The surface of the target that the binder covers is mostly made of small side chains. Serines and alanines dominate, so there are few deep features to grip and many polar groups that need a partner. Two acidic residues, two basic ones and a pair of neighboring aromatics stand out from this background. The target is a SpoIIAA family protein from Reinekea, and the sequence used may be one domain of it. The binder is a nanobody, a single antibody domain that reaches its target mainly through three loops, CDR1, CDR2 and CDR3.

Target sequence: MSQAEGAMSDVTVVVLPPRFDFQHHVVFTASYENFIANPTSSTLQLNFAQVTYLDTSALGMLMLLAKKNSASNASAGLVIVGAFGSCREMLEIANMSSYFDIR

Starting nanobody sequence: EVQLVESGGGLVQPGGSLRLSCAASGFILDFFLIAWFRQAPGKEREGVSGIRPGGGSTYYADSVKGRFTISSDNAKNTVYLQMNSLRPEDTAVYYCARGVGRRDLWSSPEYYSYWGKGTLVTVSS

This is the structural model for those sequences.
């Protein structure tokens, strides 16, 4: 069963840094790339609980993830959790709910 | 605002056909799991068919496999359920839902956060 390494909800989690911007594009891509190529769970969860800043470059990086995932044969569910304050508002204004289940 | 609106339900004779539509707004189909559920009087809601349009994956309950076909039209942001060879036991309210998960989780209602109001299908002579 569990491809999420003993996870109770079949989820793979990526925790995002306090400042999520273009400087993180390499690390962010590396954090999900193997997962979308061969998903080990039904859901990839992006944890925004520590994120206090994100910009338009970060939105583009999120959209790229969503597009790469949807094009894969085994595409998984994409979830955003923990977003708050102005970061939450920015995600909503940019219509990121069109691509992610924002909880 | 995420919305799912079902249509196409009605009264049909056994052996007949119906096509259900689920018009989606507020999101792009390709990025989500969409499923049809049904609930007959006195019974629990059960998964009928699911689709992940971005990956082209489709899922069916054993009871409908070979008779029902799920599809999507991304241009219209709409999911369809073609129901052929209908039987009296197919009588139910059919709901469209959006959720996450892709394997044996597709048929579990608890993984779906958005639901339509349903469309009634009655199969009776």
């Amino acid at each position: 069963m569990s491809q999420a390494e003993g996870a109770m909800s079949d989820v793979t989690v990526v925790v995002l840094p306090p400042r999520f911007d273009f400087q993180h594009h390499v690390v962010f891509t590396a954090s999900y790339e193997n997962f979308i190529a061969n998903p080990t769970s039904s859901t990839l969860q992006l944890n925004f609980a520590q994120v206090t800043y994100l910009d338009t470059s970060a939105l583009g990086m999120l959209m790229l993830l969503a597009k790469k995932n949807s094009a894969s044969n085994a595409s998984a569910g994409l979830v955003i959790v923990g977003a708050f304050g102005s970061c939450r508002e920015m995600l909503e204004i940019a219509n990121m709910s069109s691509y992610f289940d924002i909880r | 605002e995420v919305q799912l609106v079902e249509s196409g339900g009605g009264l049909v004779q056994p052996g007949g056909s119906l096509r259900l539509s689920c018009a989606a707004s507020g999101f792009i189909l390709d990025f989500f799991l969409i499923a049809w559920f049904r609930q007959a009087p006195g019974k629990e809601r059960e998964g009928v068919s699911g689709i992940r349009p971005g990956g082209g994956s489709t899922y069916y309950a054993d009871s409908v496999k070979g008779r029902f076909t799920i599809s999507s039209d991304n241009a219209k942001n709409t999911v369809y359920l073609q129901m052929n060879s209908l039987r009296p036991e197919d009588t139910a309210v059919y709901y469209c839902a959006r959720g996450v998960g892709r394997r044996d989780l597709w048929s579990s209602p608890e993984y779906y956060s958005y639901w339509g109001k349903g469309t009634l299908v009655t199969v009776s002579s």

Residues are numbered sequentially along each chain, not by an antibody scheme. On the target, one helix supplies A66, K67, S70 and A71, and another supplies S97, S98 and Y99, with F100, D101 and R103 in the loop that follows. Strand residues T43, G77 and V79 lie in the site too, as do loop residues D10, S41, S42, S72, N73, S75 and A76. The structures and binding effects described here are all computed, plausible estimates from a prediction model, and none has been measured.

Each mutant is compared with the baseline, meaning the best design so far, and replaces it only if it is predicted to bind better. The first baseline is the starting nanobody, which the model cannot place on the target with confidence. Its contacts are therefore unknown, which is not the same as absent.

The first mutant carries S57I, in CDR2 of the binder. Predicted outcome: no real change in affinity. The substitution trades a small polar side chain for a larger, greasy one. Neither the baseline nor the mutant has a reliable placement, so no contact can explain the result. The baseline stays as it was.

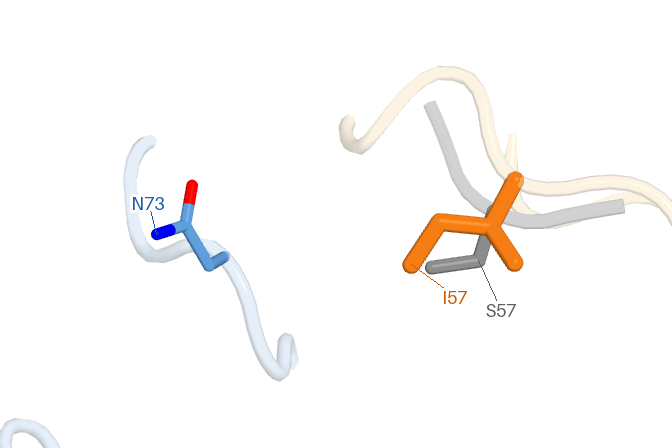
Close-up of S57I near target residue N73, with the old side chain in gray, the new one in orange and the target's residues in blue. Dashes in these pictures mark polar contacts in a single prediction; only those that persist from model to model count as bonds in the text.

The next mutant carries L105A, in CDR3. After this substitution, the binder is expected to show rough parity in affinity with the baseline. Alanine removes most of leucine's greasy bulk, but with both versions still poorly placed, we cannot tell whether that bulk was touching anything. The baseline is kept.

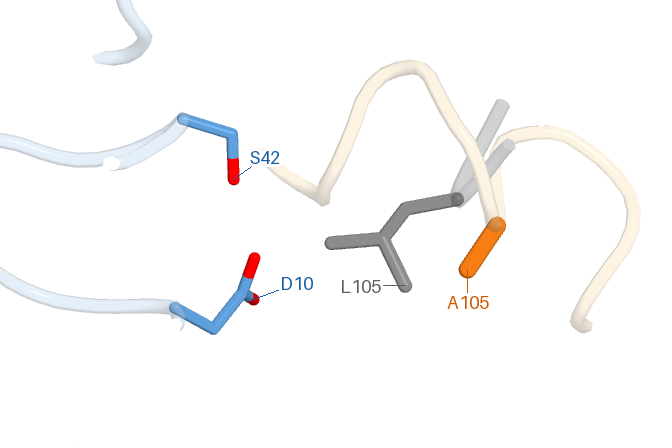
Close-up of L105A near target residues D10 and S42.

Now two substitutions in CDR1 arrive together, I28L and F31S. Introduced into the baseline, the pair is predicted to produce a loss in binding. I28L is a mild swap between greasy side chains of equal size, whereas F31S removes an aromatic ring. It is tempting to blame the second, but the two were not separated and neither pose is dependable, so the cause stays open. The pair is not carried forward.

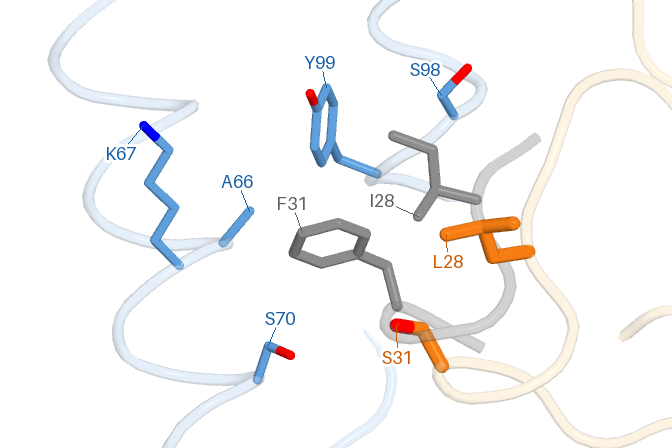
Close-up of I28L and F31S near target residues A66, K67, S70, S98 and Y99.

The next mutant also carries a pair, F31Y in CDR1 and G55A in CDR2. With both, the binder is predicted to bind better than the baseline. The model now offers a placement that can be read. The binder's Y31 lies against A66, S70 and Y99 of the target, and A55 forms a backbone-to-backbone hydrogen bond with S70. Tyrosine keeps the ring of phenylalanine and adds a hydroxyl, which may suit a surface that mixes greasy and polar groups. Since glycine has a backbone too, the bond at 55 does not depend on alanine's side chain, and the gain cannot be divided between the two. Both substitutions enter the baseline.

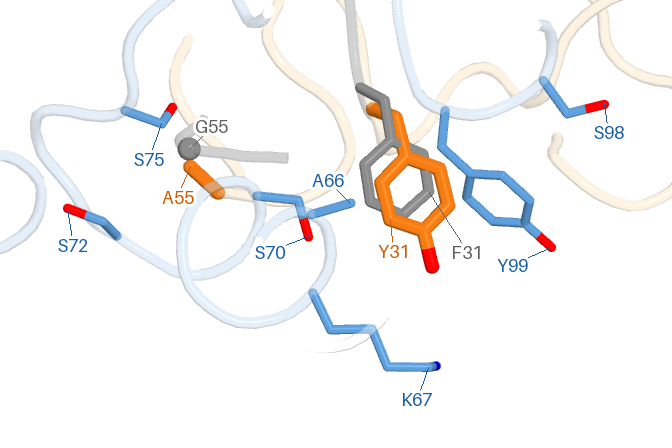
Close-up of F31Y and G55A near target residues A66, S70 and Y99.

With a readable interface, single substitutions become more instructive. Take F32L, next door in CDR1. According to the structural model, it sharply decreases binding to the target. In the baseline, F32 rests against S98, Y99, F100 and D101, and in the mutant the confident placement is gone. Leucine is greasy but has no aromatic ring, so it probably makes a poorer partner for this aromatic patch. F32 stays.

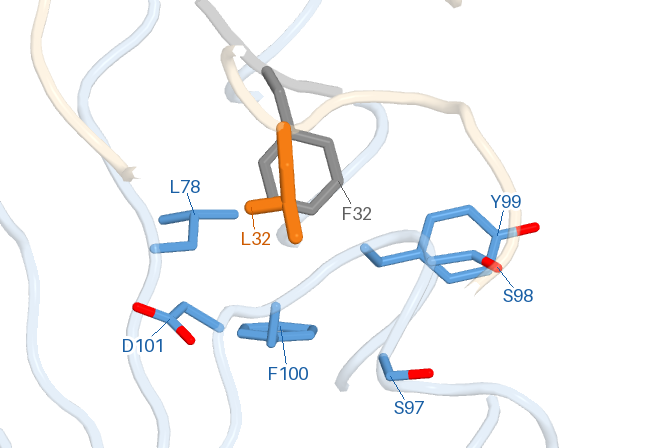
Close-up of F32L near target residues S98, Y99, F100 and D101.

Back at position 31, consider Y31H. Once it is introduced, the interaction between binder and target is predicted to weaken greatly. Y31 had covered A66, S70 and Y99, and the model no longer places the mutant reliably. Histidine's ring is smaller and more polar than tyrosine's, which likely means less greasy contact with A66 and Y99. The baseline keeps Y31.

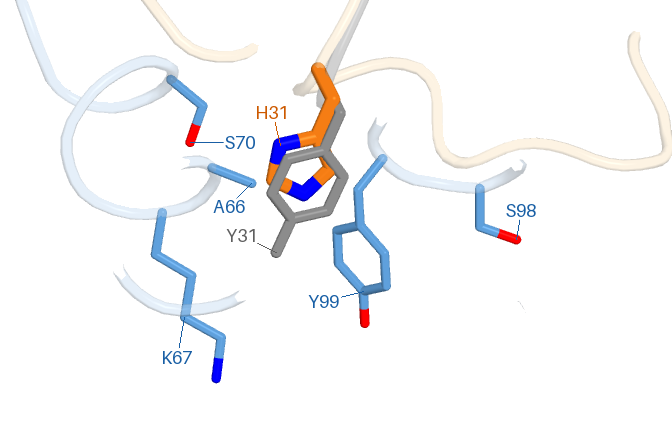
Close-up of Y31H near target residues A66, S70 and Y99.

F32N returns to the neighboring position. Predicted outcome: a large loss of affinity. The phenylalanine that lay along S98, Y99, F100 and D101 gives way to a short, polar amide, and the trusted pose disappears with it. Asparagine can form hydrogen bonds, but it presumably cannot replace the greasy contact of a ring. The mutant is set aside.

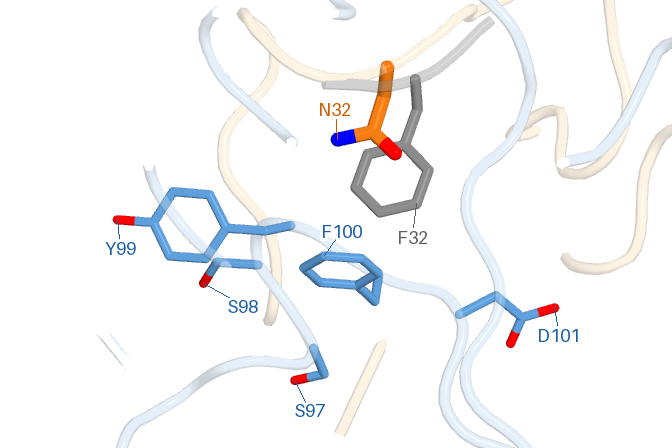
Close-up of F32N near target residues S98, Y99, F100 and D101.

R98N sits at the start of CDR3. After this substitution, the binder is expected to show a large loss in affinity relative to the baseline. R98 forms a salt bridge with D101, pairing the binder's positive charge with the target's negative one. Asparagine is neutral, so it cannot make that salt bridge, and this is the likely reason the model loses its confident placement. R98 remains in the baseline.

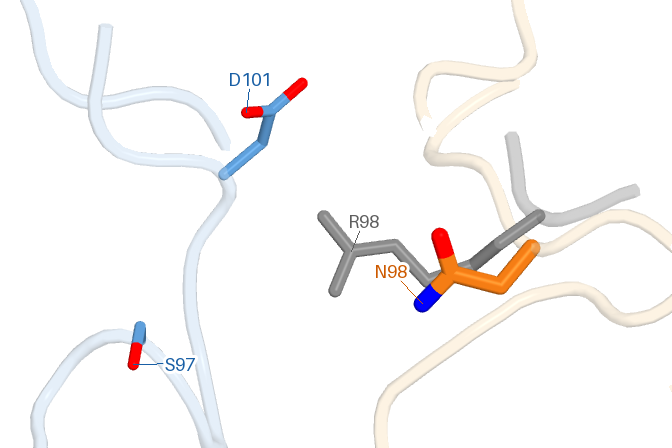
Close-up of R98N near target residue D101.

The next mutant combines R103K and Y111I, both in CDR3. Introduced into the baseline, they are predicted to produce a loss in binding. The binder's R103 had no lasting contact, and K103 only grazes N73 of the target. Y111 had a hydrogen bond to D10, which isoleucine, having no polar group in its side chain, cannot make. A backbone-to-backbone hydrogen bond between the binder's V100 and the target's G77 is lost as well. The missing bond to D10 is a reasonable suspect, but the pair was never split. The baseline is unchanged.

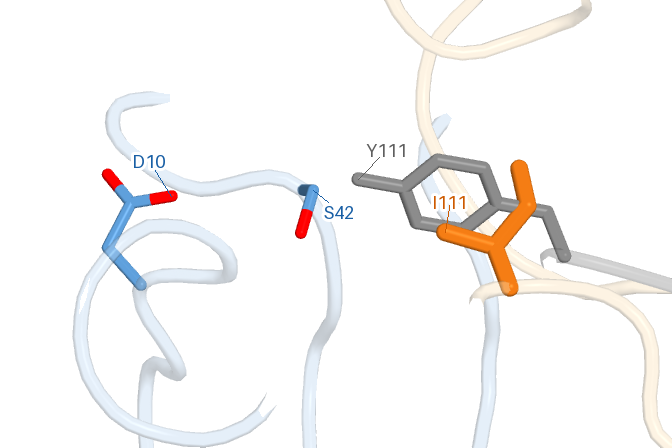
Close-up of Y111I, from the mutant that also carries R103K, near target residues D10 and S42.

Another pair follows, Y31F in CDR1 and V100F in CDR3. Carrying both, the binder is predicted to bind worse than the baseline. F31 still covers A66, S70 and Y99, and adds K67. F100 keeps the backbone-to-backbone bond with G77 and gains a hydrogen bond from its backbone to T43, but the contacts V100 made with G77, V79 and D101 are no longer seen. The binder's F32 also loses its touch on D101. Phenylalanine may simply be too large for the place valine occupied, though the loss of the hydroxyl at 31 could contribute. Neither substitution is kept.

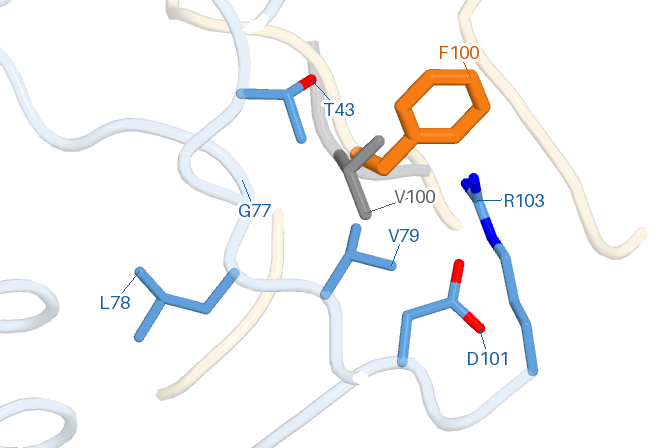
Close-up of V100F, from the mutant that also carries Y31F, near target residues T43, G77, V79 and D101.

R52H moves to CDR2. According to the structural model, it decreases binding to the target. The side chain of R52 makes hydrogen bonds to S75, to its backbone as well as to the residue itself. In the mutant no placement can be trusted. Histidine is shorter than arginine and less reliably charged, so it may not reach S75 in the same way. R52 stays.

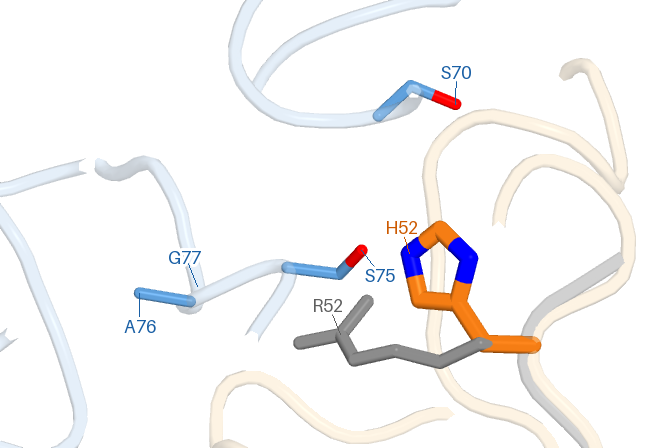
Close-up of R52H near target residue S75.

Next come Y31L in CDR1 and G101K in CDR3, tested together. Once they are introduced, the interaction between binder and target is predicted to weaken severely. Y31 had its usual contacts with A66, S70 and Y99, while G101 only brushed S42, and the mutant has no dependable pose. Leucine lacks both the ring and the hydroxyl of tyrosine, which may matter here, but a long, charged lysine replacing glycine could be just as disruptive. The baseline stands.

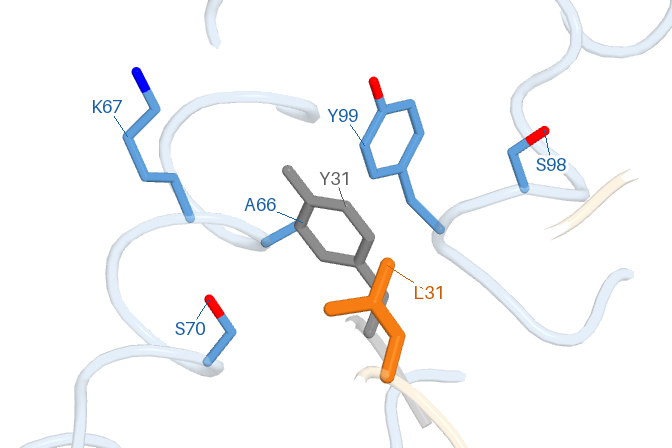
Close-up of Y31L, from the mutant that also carries G101K, near target residues A66, S70 and Y99.

L105N revisits a CDR3 position first seen with alanine. Predicted outcome: a gain of affinity. L105 made only marginal contact with D10, whereas N105 forms a hydrogen bond to S42. Nearby, the binder's R102 now lies against P39 and Y111 against S42. A polar amide probably suits a serine better than a greasy side chain does. This mutant becomes the new baseline.

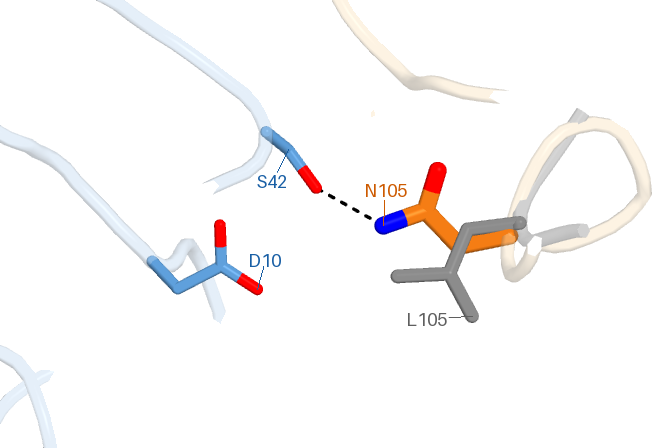
Close-up of L105N near target residues D10 and S42.

S113N lies further along the same loop. After this substitution, the binder is expected to show a gain in affinity over the baseline. S113 had only a slight contact with R103 of the target, and N113 forms a hydrogen bond to D101, the same aspartate that pairs with the binder's R98. Asparagine is longer than serine, which may be what lets it reach. The substitution joins the baseline.

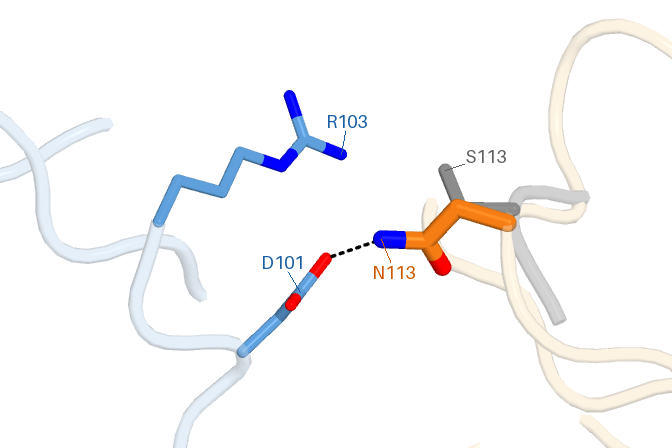
Close-up of S113N near target residues D101 and R103.

F32G tests CDR1 again. Introduced into the baseline, it is predicted to produce a large loss in binding. Glycine has no side chain to lay against S98, Y99, F100 and D101, and the confident pose vanishes. Losing all of that contact is the simplest explanation, though glycine may also make the loop more flexible. F32 is retained.

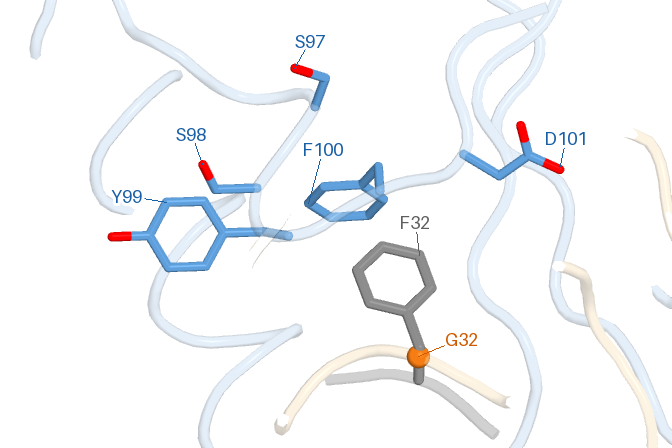
Close-up of F32G near target residues S98, Y99, F100 and D101.

F32Y is the gentlest change at this position, adding only a hydroxyl to the ring. Carrying it, the binder is nevertheless predicted to bind far worse than the baseline. The contacts with S98, Y99, F100 and D101 can no longer be read, because the pose is not reliable. An aromatic ring is evidently not sufficient in the model. The extra size or polarity of the hydroxyl may be poorly tolerated here, although the contacts do not show why. The mutant is dropped.

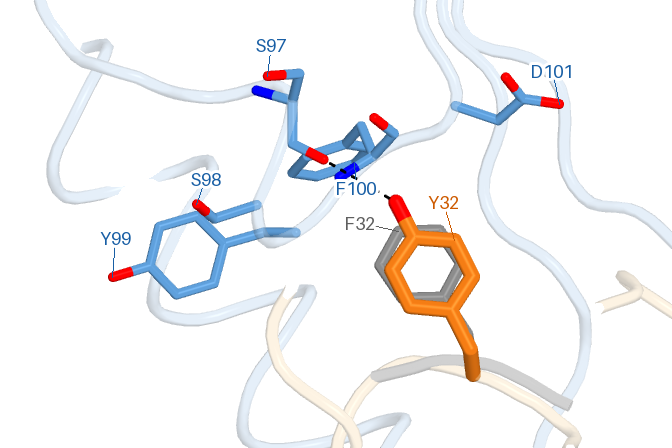
Close-up of F32Y near target residues S98, Y99, F100 and D101.

N105L puts the earlier leucine back, now in the presence of N113. According to the structural model, it decreases binding to the target. The hydrogen bond from N105 to S42 disappears, and L105 finds no lasting contact. Leucine's side chain cannot form hydrogen bonds, which fits the loss and agrees with the gain seen in the opposite direction. N105 stays.

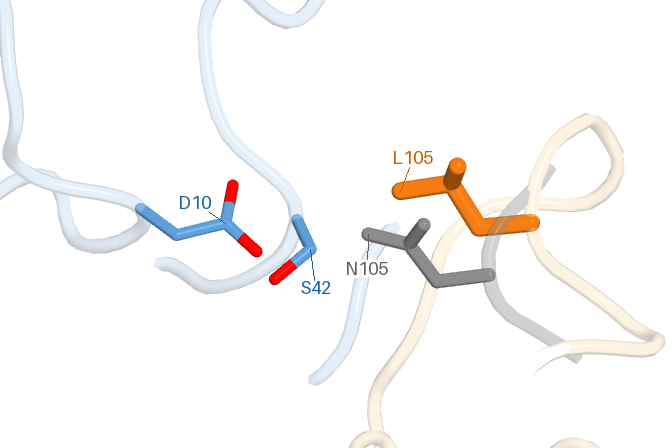
Close-up of N105L near target residues D10 and S42.

The best design overall is therefore the S113N mutant, which differs from the starting nanobody by F31Y, G55A, L105N and S113N. It is predicted to bind far better than the start, through an interface the model holds with moderate confidence.

Final nanobody sequence: EVQLVESGGGLVQPGGSLRLSCAASGFILDYFLIAWFRQAPGKEREGVSGIRPGAGSTYYADSVKGRFTISSDNAKNTVYLQMNSLRPEDTAVYYCARGVGRRDNWSSPEYYNYWGKGTLVTVSS

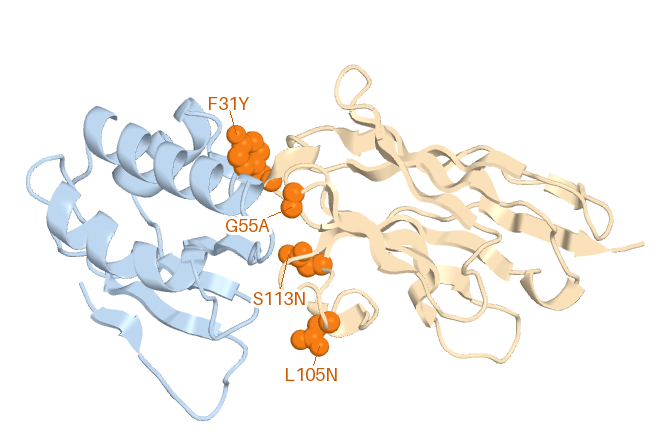
The whole final complex, with the target in pale blue, the binder in pale orange and the side chains that differ from the start shown as orange spheres.

What does this target want from a binder? The predictions favor an aromatic CDR1 set against the two helices. Position 32 is the strictest: it calls for phenylalanine, and leucine, asparagine, glycine and even tyrosine are all predicted to cost a great deal. Position 31 favors tyrosine over A66, S70 and Y99. Histidine alone is predicted to do badly there, while phenylalanine and leucine were tried only alongside other substitutions, so their verdict is less certain.

The target's charged and polar groups want matching partners. D101 favors an arginine at 98, supported by asparagine at 113. S42 favors asparagine at 105 over leucine, a preference seen in both directions. S75 favors arginine at 52 over histidine. Tyrosine at 111 bonds to D10 and is probably worth keeping, though it was replaced only as part of a pair. The same doubt covers valine at 100, where a bulkier ring looks unhelpful, and alanine at 55, which arrived with Y31.

The things to avoid, then, are altering the phenylalanine at 32, removing the positive charge at 98, and placing a greasy side chain at 105, where a serine waits for a polar partner. Positions 28 and 57 remain open, since they were changed only while the pose was unreadable.